# Side-chain replacements in a nanobody against copper amine oxidase

The target was a bacterial copper amine oxidase: MTVHRHPSCGCCGGWVQHMRQAGFPVNVVNVDDVMTPKRRLGVPDTQASCHTTEVAGYVVEGHVPAGDIQRLLRERPAARGLVLPGMPLGSPGMEVADGRRQAYTVQLLGHDGRLSTFQHHPASAGKRSPAR

The starting nanobody, numbered sequentially rather than by an antibody scheme, was: QLQLVESGGGLVQPGGSLRLSCAASGFTFRKSFMAWVRQPHGKGLEYIAWIDHFGDSPLYSDSVKGRFTISRDNAKNTLYLQMNSLKPEDTAMYYCARLVYDEGGLPKEYKGQGTQVTVSS

This is the structural model for those sequences.
Amino acid sequence: MTVHRHPSCGCCGGWVQHMRQAGFPVNVVNVDDVMTPKRRLGVPDTQASCHTTEVAGYVVEGHVPAGDIQRLLRERPAARGLVLPGMPLGSPGMEVADGRRQAYTVQLLGHDGRLSTFQHHPASAGKRSPAR
Amino acid sequence: QLQLVESGGGLVQPGGSLRLSCAASGFTFRKSFMAWVRQPHGKGLEYIAWIDHFGDSPLYSDSVKGRFTISRDNAKNTLYLQMNSLKPEDTAMYYCARLVYDEGGLPKEYKGQGTQVTVSS
């Protein structure tokens, strides 16, 4: 996969490690204007994040979990790719030591620019998982 | 010592507007990634807006998109949040945050004391 980011923004570093740990080969490309790859790849301004990734003909915008990308590549839907706007707390690369997470939804970006739910990720108060 | 001091909160009617300010000191503000975070009473933190060091690529959560605008003035070491079309659901304590990303470590979060925004008729 190819990741486009601004060289002075370190926000994707943890995300790139998460991708590599999941078995993705990652090439990082530094860009001066992060909007250039987003426009080329059809990411709406409303769905923008700090980095933009190309993988297997799909765009992946933002801190999308590796599991969602793996599902995307298994299912191969007719779409542009996946989007997660901003940098939600607790998403991959945005983890905090106590495990807190805000809820966030990874959306499928259609070729027509329409969004649909791909995967919901619930909030977590952190610290301790419930016993099973 | 790192300091983040939020101001501009208050009571406002639904549909109203407020502008929040955050005075920053004790770090190189013009090189820092900044954010606004809110916490409704009794609920978890929600990051709602982010801005890079140049202010060229602001990011927003779906909950505030189109209503709130994050901006910065690097000459004044100040972060702003313009809040329009306010709703009762926007009632929360609002915090200015600095996010620091180091290679090989977890991101570090630094927040101010917050300013209360109350949207009520």

All structures and outcomes here were predicted rather than measured, so real binding may differ.

## His53 to Asp

The binder's His53 only grazed target Ser8. Replacing it with Asp was an affinity-reducing change in the modelled complex. The variant could not be placed reliably on the target, and so light an original contact did little to explain the loss. The starting design remained the current lead.

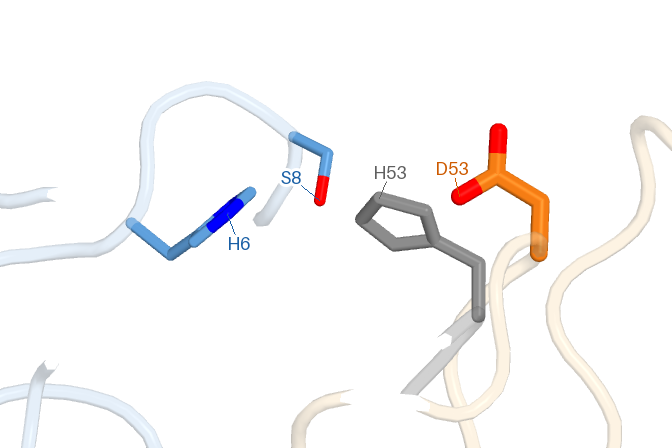
His53 to Asp, with the old side chain in gray, the new one in orange, and target His6 and Ser8 in blue. Only one of the repeated predictions is pictured each time, with dashes for its possible hydrogen bonds; the text follows the consensus of the predictions, so the two can differ.

## Gly55 to Ile

Binder Gly55 had no consistent contact with the target. The prediction classed the Ile replacement as affinity-enhancing, and this variant became the current lead.

Ile55 made no consistent contact either, but binder Trp50 gained a hydrogen bond to the backbone of target Met87, and binder Phe54 settled against target Cys9. Binder Asp56 also came near the similarly charged target Asp33. The benefit was probably indirect: glycine is very flexible, and a branched residue may have steadied the loop in a useful shape.

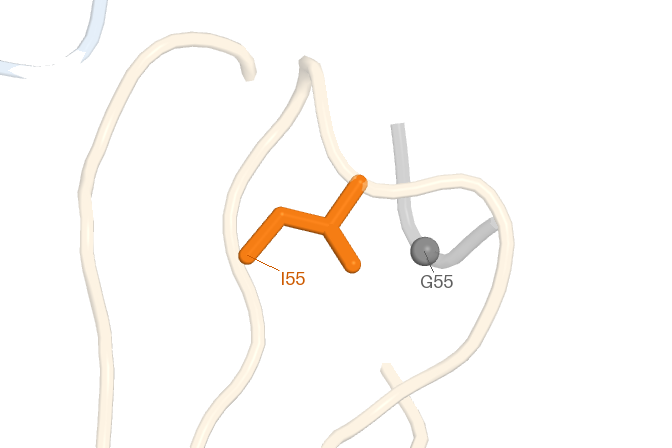
Gly55 to Ile, with the earlier binder overlaid on the variant's pose and no target residue near enough to draw.

## Tyr101 to Leu

Binder Tyr101 rested against target Cys11 and Met94. Changing it to Leu was likely a setback for predicted affinity.

Leu101 touched target Gly10 and Cys11 but no longer Met94, which binder Pro107 picked up. Binder Asp56 also moved away from target Asp33. Those adjustments apparently did not make up for losing the reach and broad face of the tyrosine ring.

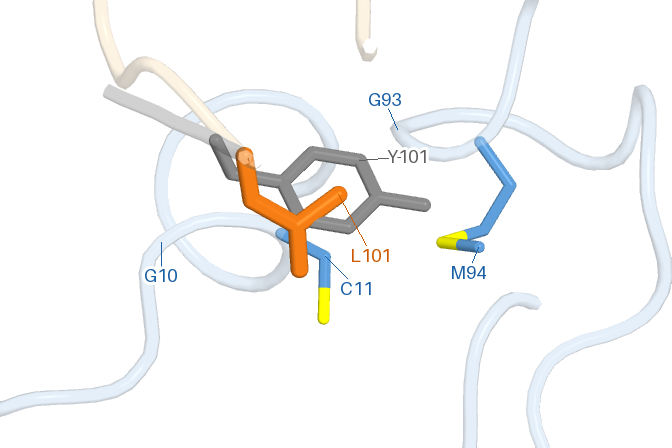
Tyr101 to Leu beside target Gly10, Cys11, Gly93 and Met94.

## Thr28 to Ala

Binder Thr28 made no lasting contact with the target. The Ala variant was expected to bind about as well as the current lead and was not kept.

Ala28 also stayed clear of the target, which probably explained the indifference. Elsewhere, binder Leu106 met target Glu95, and a salt bridge between binder Glu103 and target Arg5 disappeared.

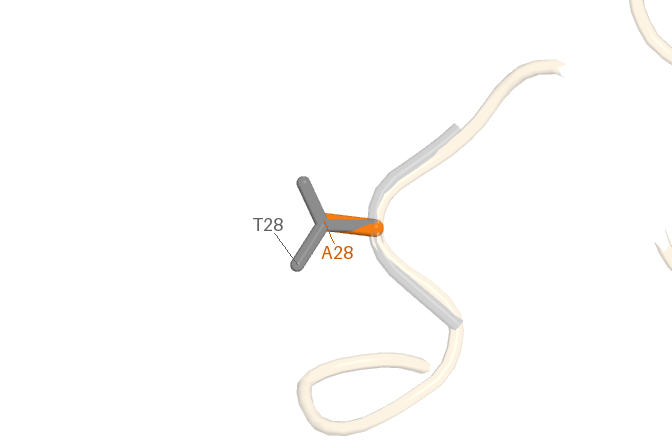
Thr28 to Ala, with no target residue close enough to show.

## Phe54 to Met

Binder Phe54 lay across target His6, Ser8 and Cys9. Compared with the current lead, the Met variant was predicted to roughly preserve affinity, and Phe stayed.

Met54 retained only the Ser8 contact, and binder Glu103 again lost its bridge to target Arg5. This suggested that neither the ring's wider coverage nor that bridge contributed much.

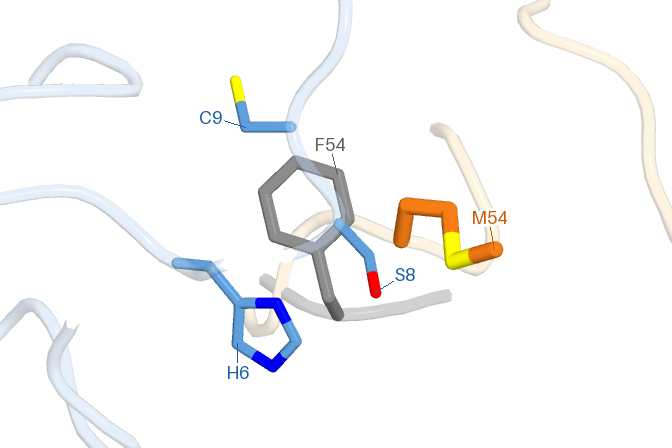
Phe54 to Met next to target His6, Ser8 and Cys9.

## Trp50 to Tyr

Binder Trp50 pressed against target Gly86 and Met87 and hydrogen-bonded to the Met87 backbone. In the computed complex, Tyr was a strongly affinity-reducing replacement.

No dependable binding arrangement emerged. Tyrosine is aromatic and can donate a hydrogen bond, but its ring is smaller and its donor sits in a different place. It probably could not supply both the packing and the bond as the indole had.

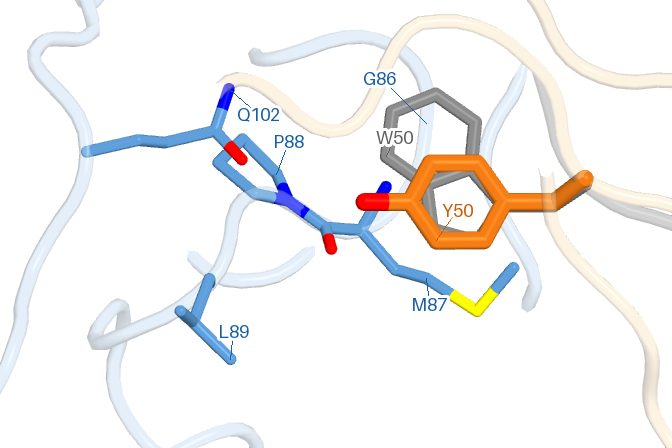
Trp50 to Tyr, overlaid on the earlier design's pose, with target Gly86, Met87, Pro88, Leu89 and Gln102.

## Asp56 to Arg

Binder Asp56 sat near target Asp33, bringing negative charges together. The Arg replacement was classed as about neutral for predicted affinity and was not carried forward.

Arg56 leaned against Asp33, binder Leu45 reached target Arg100, and binder Glu103 lost its bridge to target Arg5. Reversing the charge may have achieved little because water screens exposed charges, leaving the original repulsion mild.

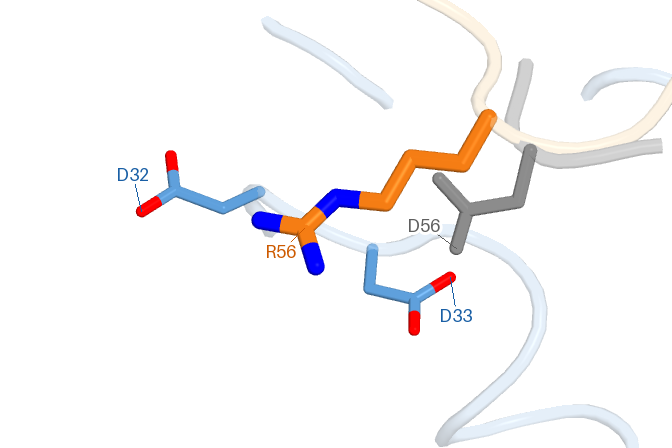
Asp56 to Arg near target Asp32 and Asp33.

## Phe33 to Met

Binder Phe33 contacted target Met87. By the prediction, replacing it with Met was likely an improvement, and the variant became the current lead, carrying both Met33 and Ile55.

Met33 kept the same partner, while binder Pro107 gained contact with target Met94. A flexible side chain may have fitted around Met87 more easily than a rigid ring. The gain came despite the loss of the bridge from binder Glu103 to target Arg5, another sign that it was dispensable.

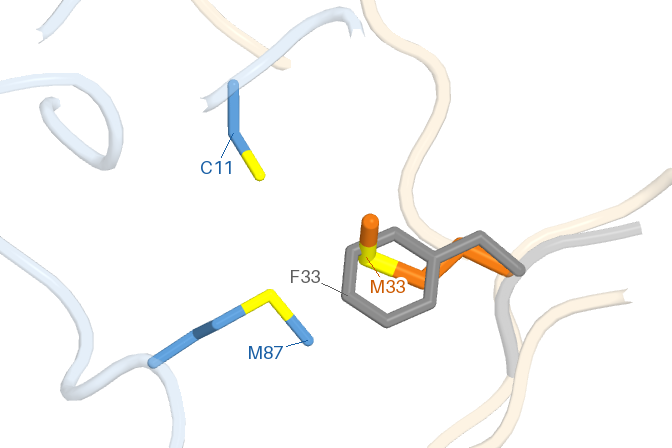
Phe33 to Met with target Cys11 and Met87.

## Leu99 to Lys

Binder Leu99 just brushed target Met94. The Lys variant was expected to leave the binder far less able to bind.

It had no trustworthy pose to inspect. One plausible reason was that lysine brought a charge to a hydrophobic part of the interface, where shedding its water would be costly. Light contact evidently did not make a position safe to change.

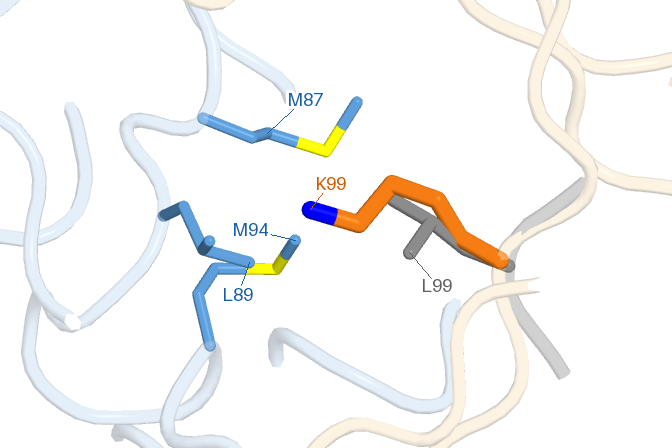
Leu99 to Lys, superimposed on the earlier design's pose, with target Met87, Leu89 and Met94.

## Trp50 to Thr

In the current lead, binder Trp50 still covered target Gly86 and Met87 and bonded to the latter's backbone. Thr was predicted to reduce affinity sharply.

The variant's placement was uncertain. Threonine is much shorter than tryptophan, so it probably left a gap over this target loop, with its hydroxyl too distant to restore the bond.

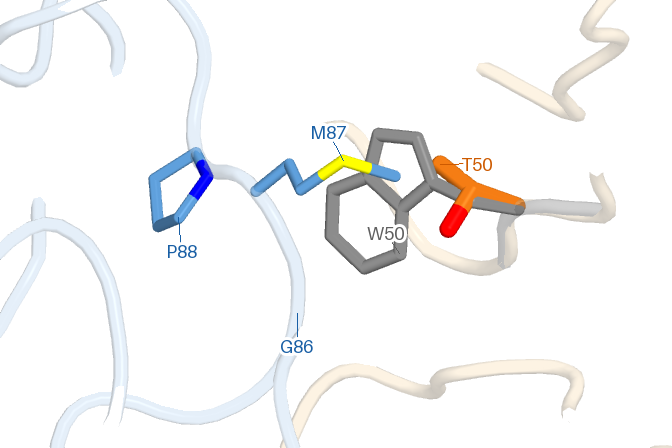
Trp50 to Thr, laid onto the earlier design's pose, with target Gly86, Met87 and Pro88.

## Trp50 to Tyr alongside Met33

Tyr again replaced binder Trp50, the partner of target Gly86 and Met87, this time with Met33 present in the binder. For the modelled complex, this was a strongly affinity-reducing change.

Tyr50 touched Met87 but lacked both the Gly86 contact and the backbone hydrogen bond. Binder Asp62 lost its hydrogen bond to target Gln47, and binder Pro107 left target Met94. Binder Ile55 reached target Cys50 and binder Glu103 regained target Arg5, without rescuing the variant. The indole's particular size and geometry seemed to be what mattered.

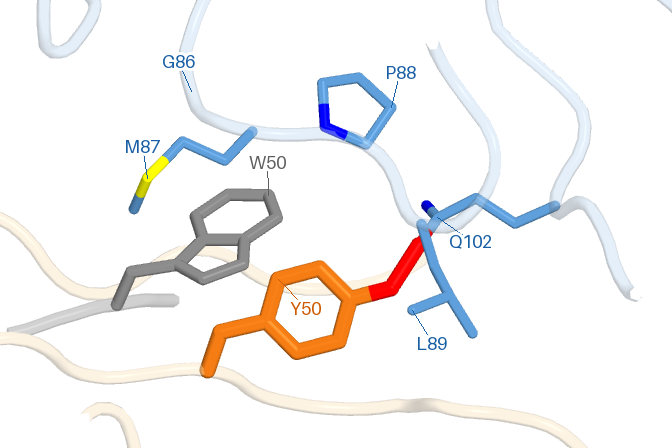
Trp50 to Tyr among target Gly86, Met87, Pro88, Leu89 and Gln102.

## Leu59 to Trp

Binder Leu59 nestled among target Ala48, Ser49, Cys50 and Gly86. The prediction put the Trp variant in the affinity-reducing class.

The binder adopted a different pose, with Trp59 against target Gln102 instead. The large ring was probably too bulky for the niche that those small residues formed.

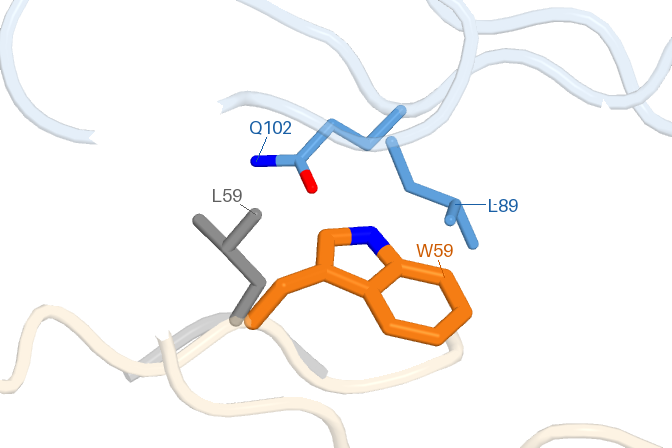
Leu59 to Trp, with the earlier binder overlaid on the variant's pose, near target Leu89 and Gln102.

## Leu59 to Gln

This replacement put a polar side chain of similar size where binder Leu59 had met target Ala48, Ser49, Cys50 and Gly86. It was likely a major setback for computed affinity.

The pose shifted, and Gln59 only skimmed target Pro85, Gly86 and Met87. Binder Trp50 lost its packing against Gly86 and Met87, and binder Tyr47 lost its backbone hydrogen bond to target Gln102. New contacts from binder Met33, Leu45 and Tyr47 to target Met94, Arg100 and Val96, respectively, did not compensate. The niche appeared to need nonpolar character as well as suitable size.

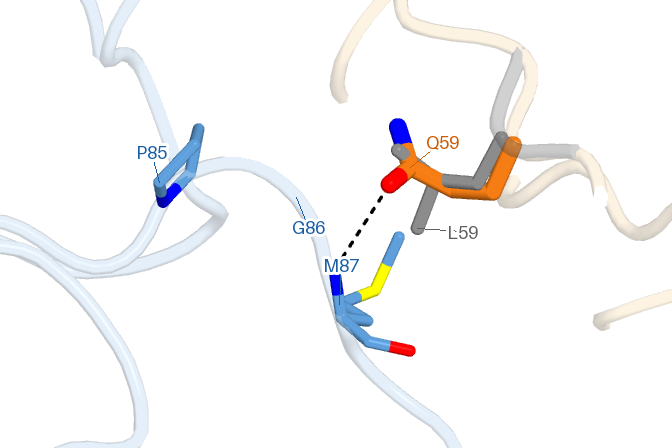
Leu59 to Gln, with the earlier binder overlaid on the variant's pose, beside target Pro85, Gly86 and Met87.

## Tyr101 to Asp

In the current lead, binder Tyr101 lay against target Gly10 and Cys11. The Asp variant was expected to be less able to bind the target.

Asp101 kept only the Gly10 contact. Since both a nonpolar and a charged replacement had fallen short, the common factor was probably the missing aromatic surface.

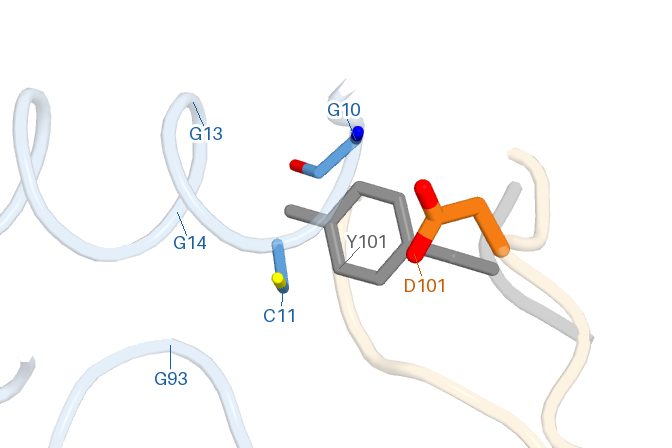
Tyr101 to Asp with target Gly10, Cys11, Gly13, Gly14 and Gly93.

## Glu109 to Asp

Binder Glu109 formed a salt bridge with target Arg100. Relative to the current lead, Asp was predicted to reduce affinity greatly.

No reliable pose was found. Asp has the same charge but is shorter by one methylene group, so the likeliest explanation was that its carboxylate could not comfortably reach the arginine.

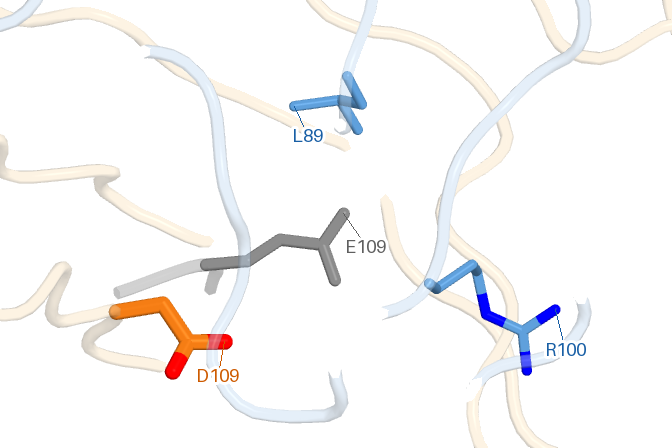
Glu109 to Asp near target Leu89 and Arg100.

## Leu59 to Arg

Arg took the place of binder Leu59, which had been tucked against target Ala48, Ser49, Cys50 and Gly86. In the prediction, it was a severely affinity-reducing change.

The variant had no well-defined position on the target. Arginine is both long and charged, so it may have combined the crowding suspected for Trp with the polarity problem suspected for Gln.

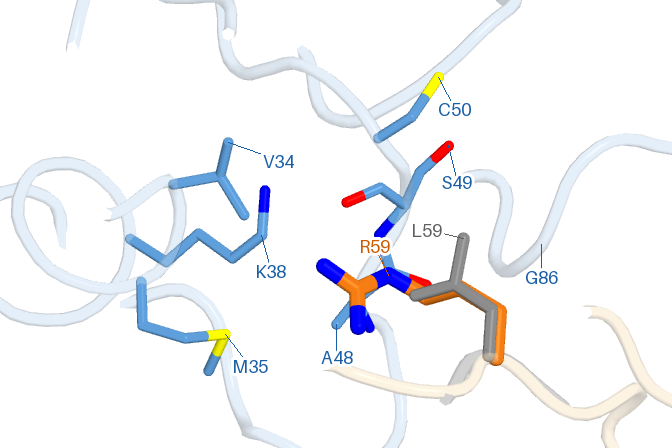
Leu59 to Arg, superimposed on the earlier design's pose, with target residues including Lys38, Ala48, Ser49, Cys50 and Gly86.

## Leu59 to Val

This variant shortened binder Leu59, the side chain facing target Ala48, Ser49, Cys50 and Gly86, while keeping it nonpolar. Its computed classification was strongly affinity-reducing.

In a shifted pose, Val59 touched target Pro85 and Gly86 but not Ala48, Ser49 or Cys50. Binder Trp50 lost its hydrogen bond to target Met87, and binder Phe54 and Asp56 drew away from target Ser8 and Asp33, respectively. Valine was probably too short to span the niche, so hydrophobicity alone did not suffice.

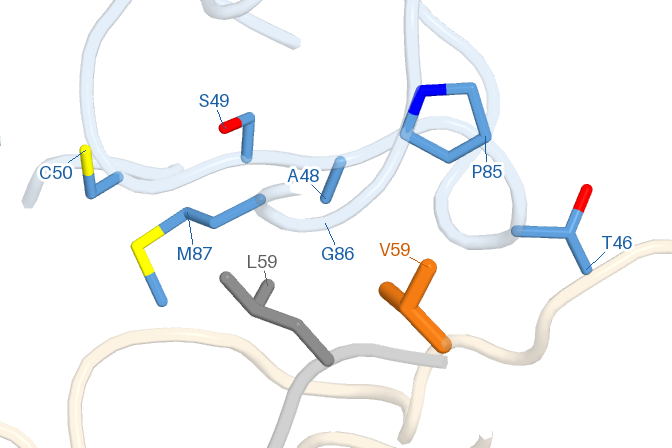
Leu59 to Val with target residues including Ala48, Ser49, Cys50, Pro85 and Gly86.

## Pro107 to Val

Binder Pro107 sat against target Met94 and Glu95. Val was likely a large improvement in predicted affinity, and this variant became the current lead.

Val107 kept the Met94 contact and formed a backbone-to-backbone hydrogen bond with Glu95, while binder Glu109 gained contact with target Leu89. Proline has no backbone NH and restricts the chain's shape. Valine may have allowed the bond by providing that donor or by relaxing the loop, while still offering Met94 a nonpolar surface.

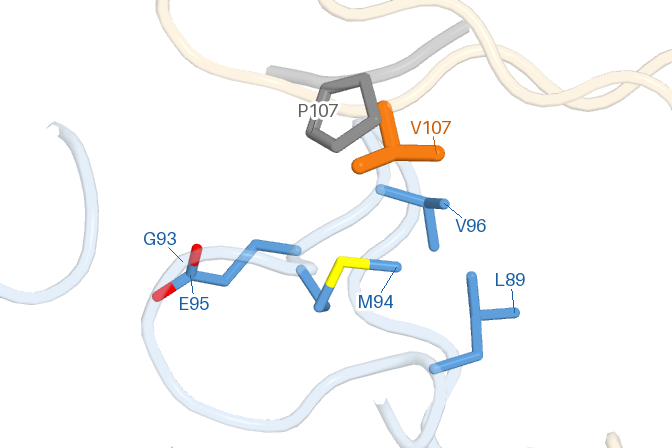
Pro107 to Val beside target Leu89, Gly93, Met94, Glu95 and Val96.

## The resulting design and what the target favored

The best design overall carried Phe33 to Met, Gly55 to Ile and Pro107 to Val. It was predicted to bind far better than the start, and its interface was modelled with confidence.

Its sequence was: QLQLVESGGGLVQPGGSLRLSCAASGFTFRKSMMAWVRQPHGKGLEYIAWIDHFIDSPLYSDSVKGRFTISRDNAKNTLYLQMNSLKPEDTAMYYCARLVYDEGGLVKEYKGQGTQVTVSS

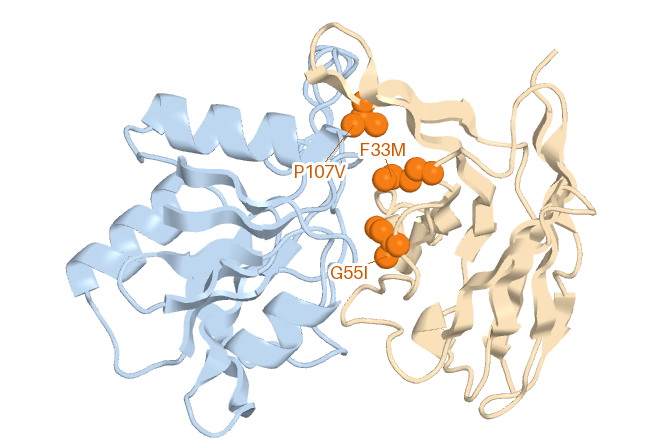
The whole final complex, with the target in pale blue, the binder in pale orange, and the side chains that differ from the start as orange spheres.

The predictions favored closely fitted, mostly nonpolar packing around the target loop from Gly86 to Met94. Binder position 50 needed Trp, which both covered target Gly86 and Met87 and bonded to the backbone. Position 59 needed Leu, as the larger, smaller, polar and charged alternatives all fared worse. Flexible Met was preferred to Phe at binder position 33, and aromatic Tyr did best at 101, beside target Gly10, Cys11 and Met94.

Around that core, the predictions favored polar groups with suitable reach and geometry: Glu at binder position 109 for target Arg100, and Val at 107 for backbone pairing with target Glu95. Ile at 55 seemed to help indirectly. Binder Tyr47, Asp62, Lys65 and Leu106 also contacted the target, and binder Lys111 sat near the like-charged target Arg100, but none of these was varied. Positions 28, 54 and 56 each tolerated the one replacement tried.

The changes to avoid in the binder, by these predictions, were shrinking Trp50 or Tyr101, altering the size or polarity of Leu59, shortening Glu109, and introducing Lys at 99 or Asp at 53.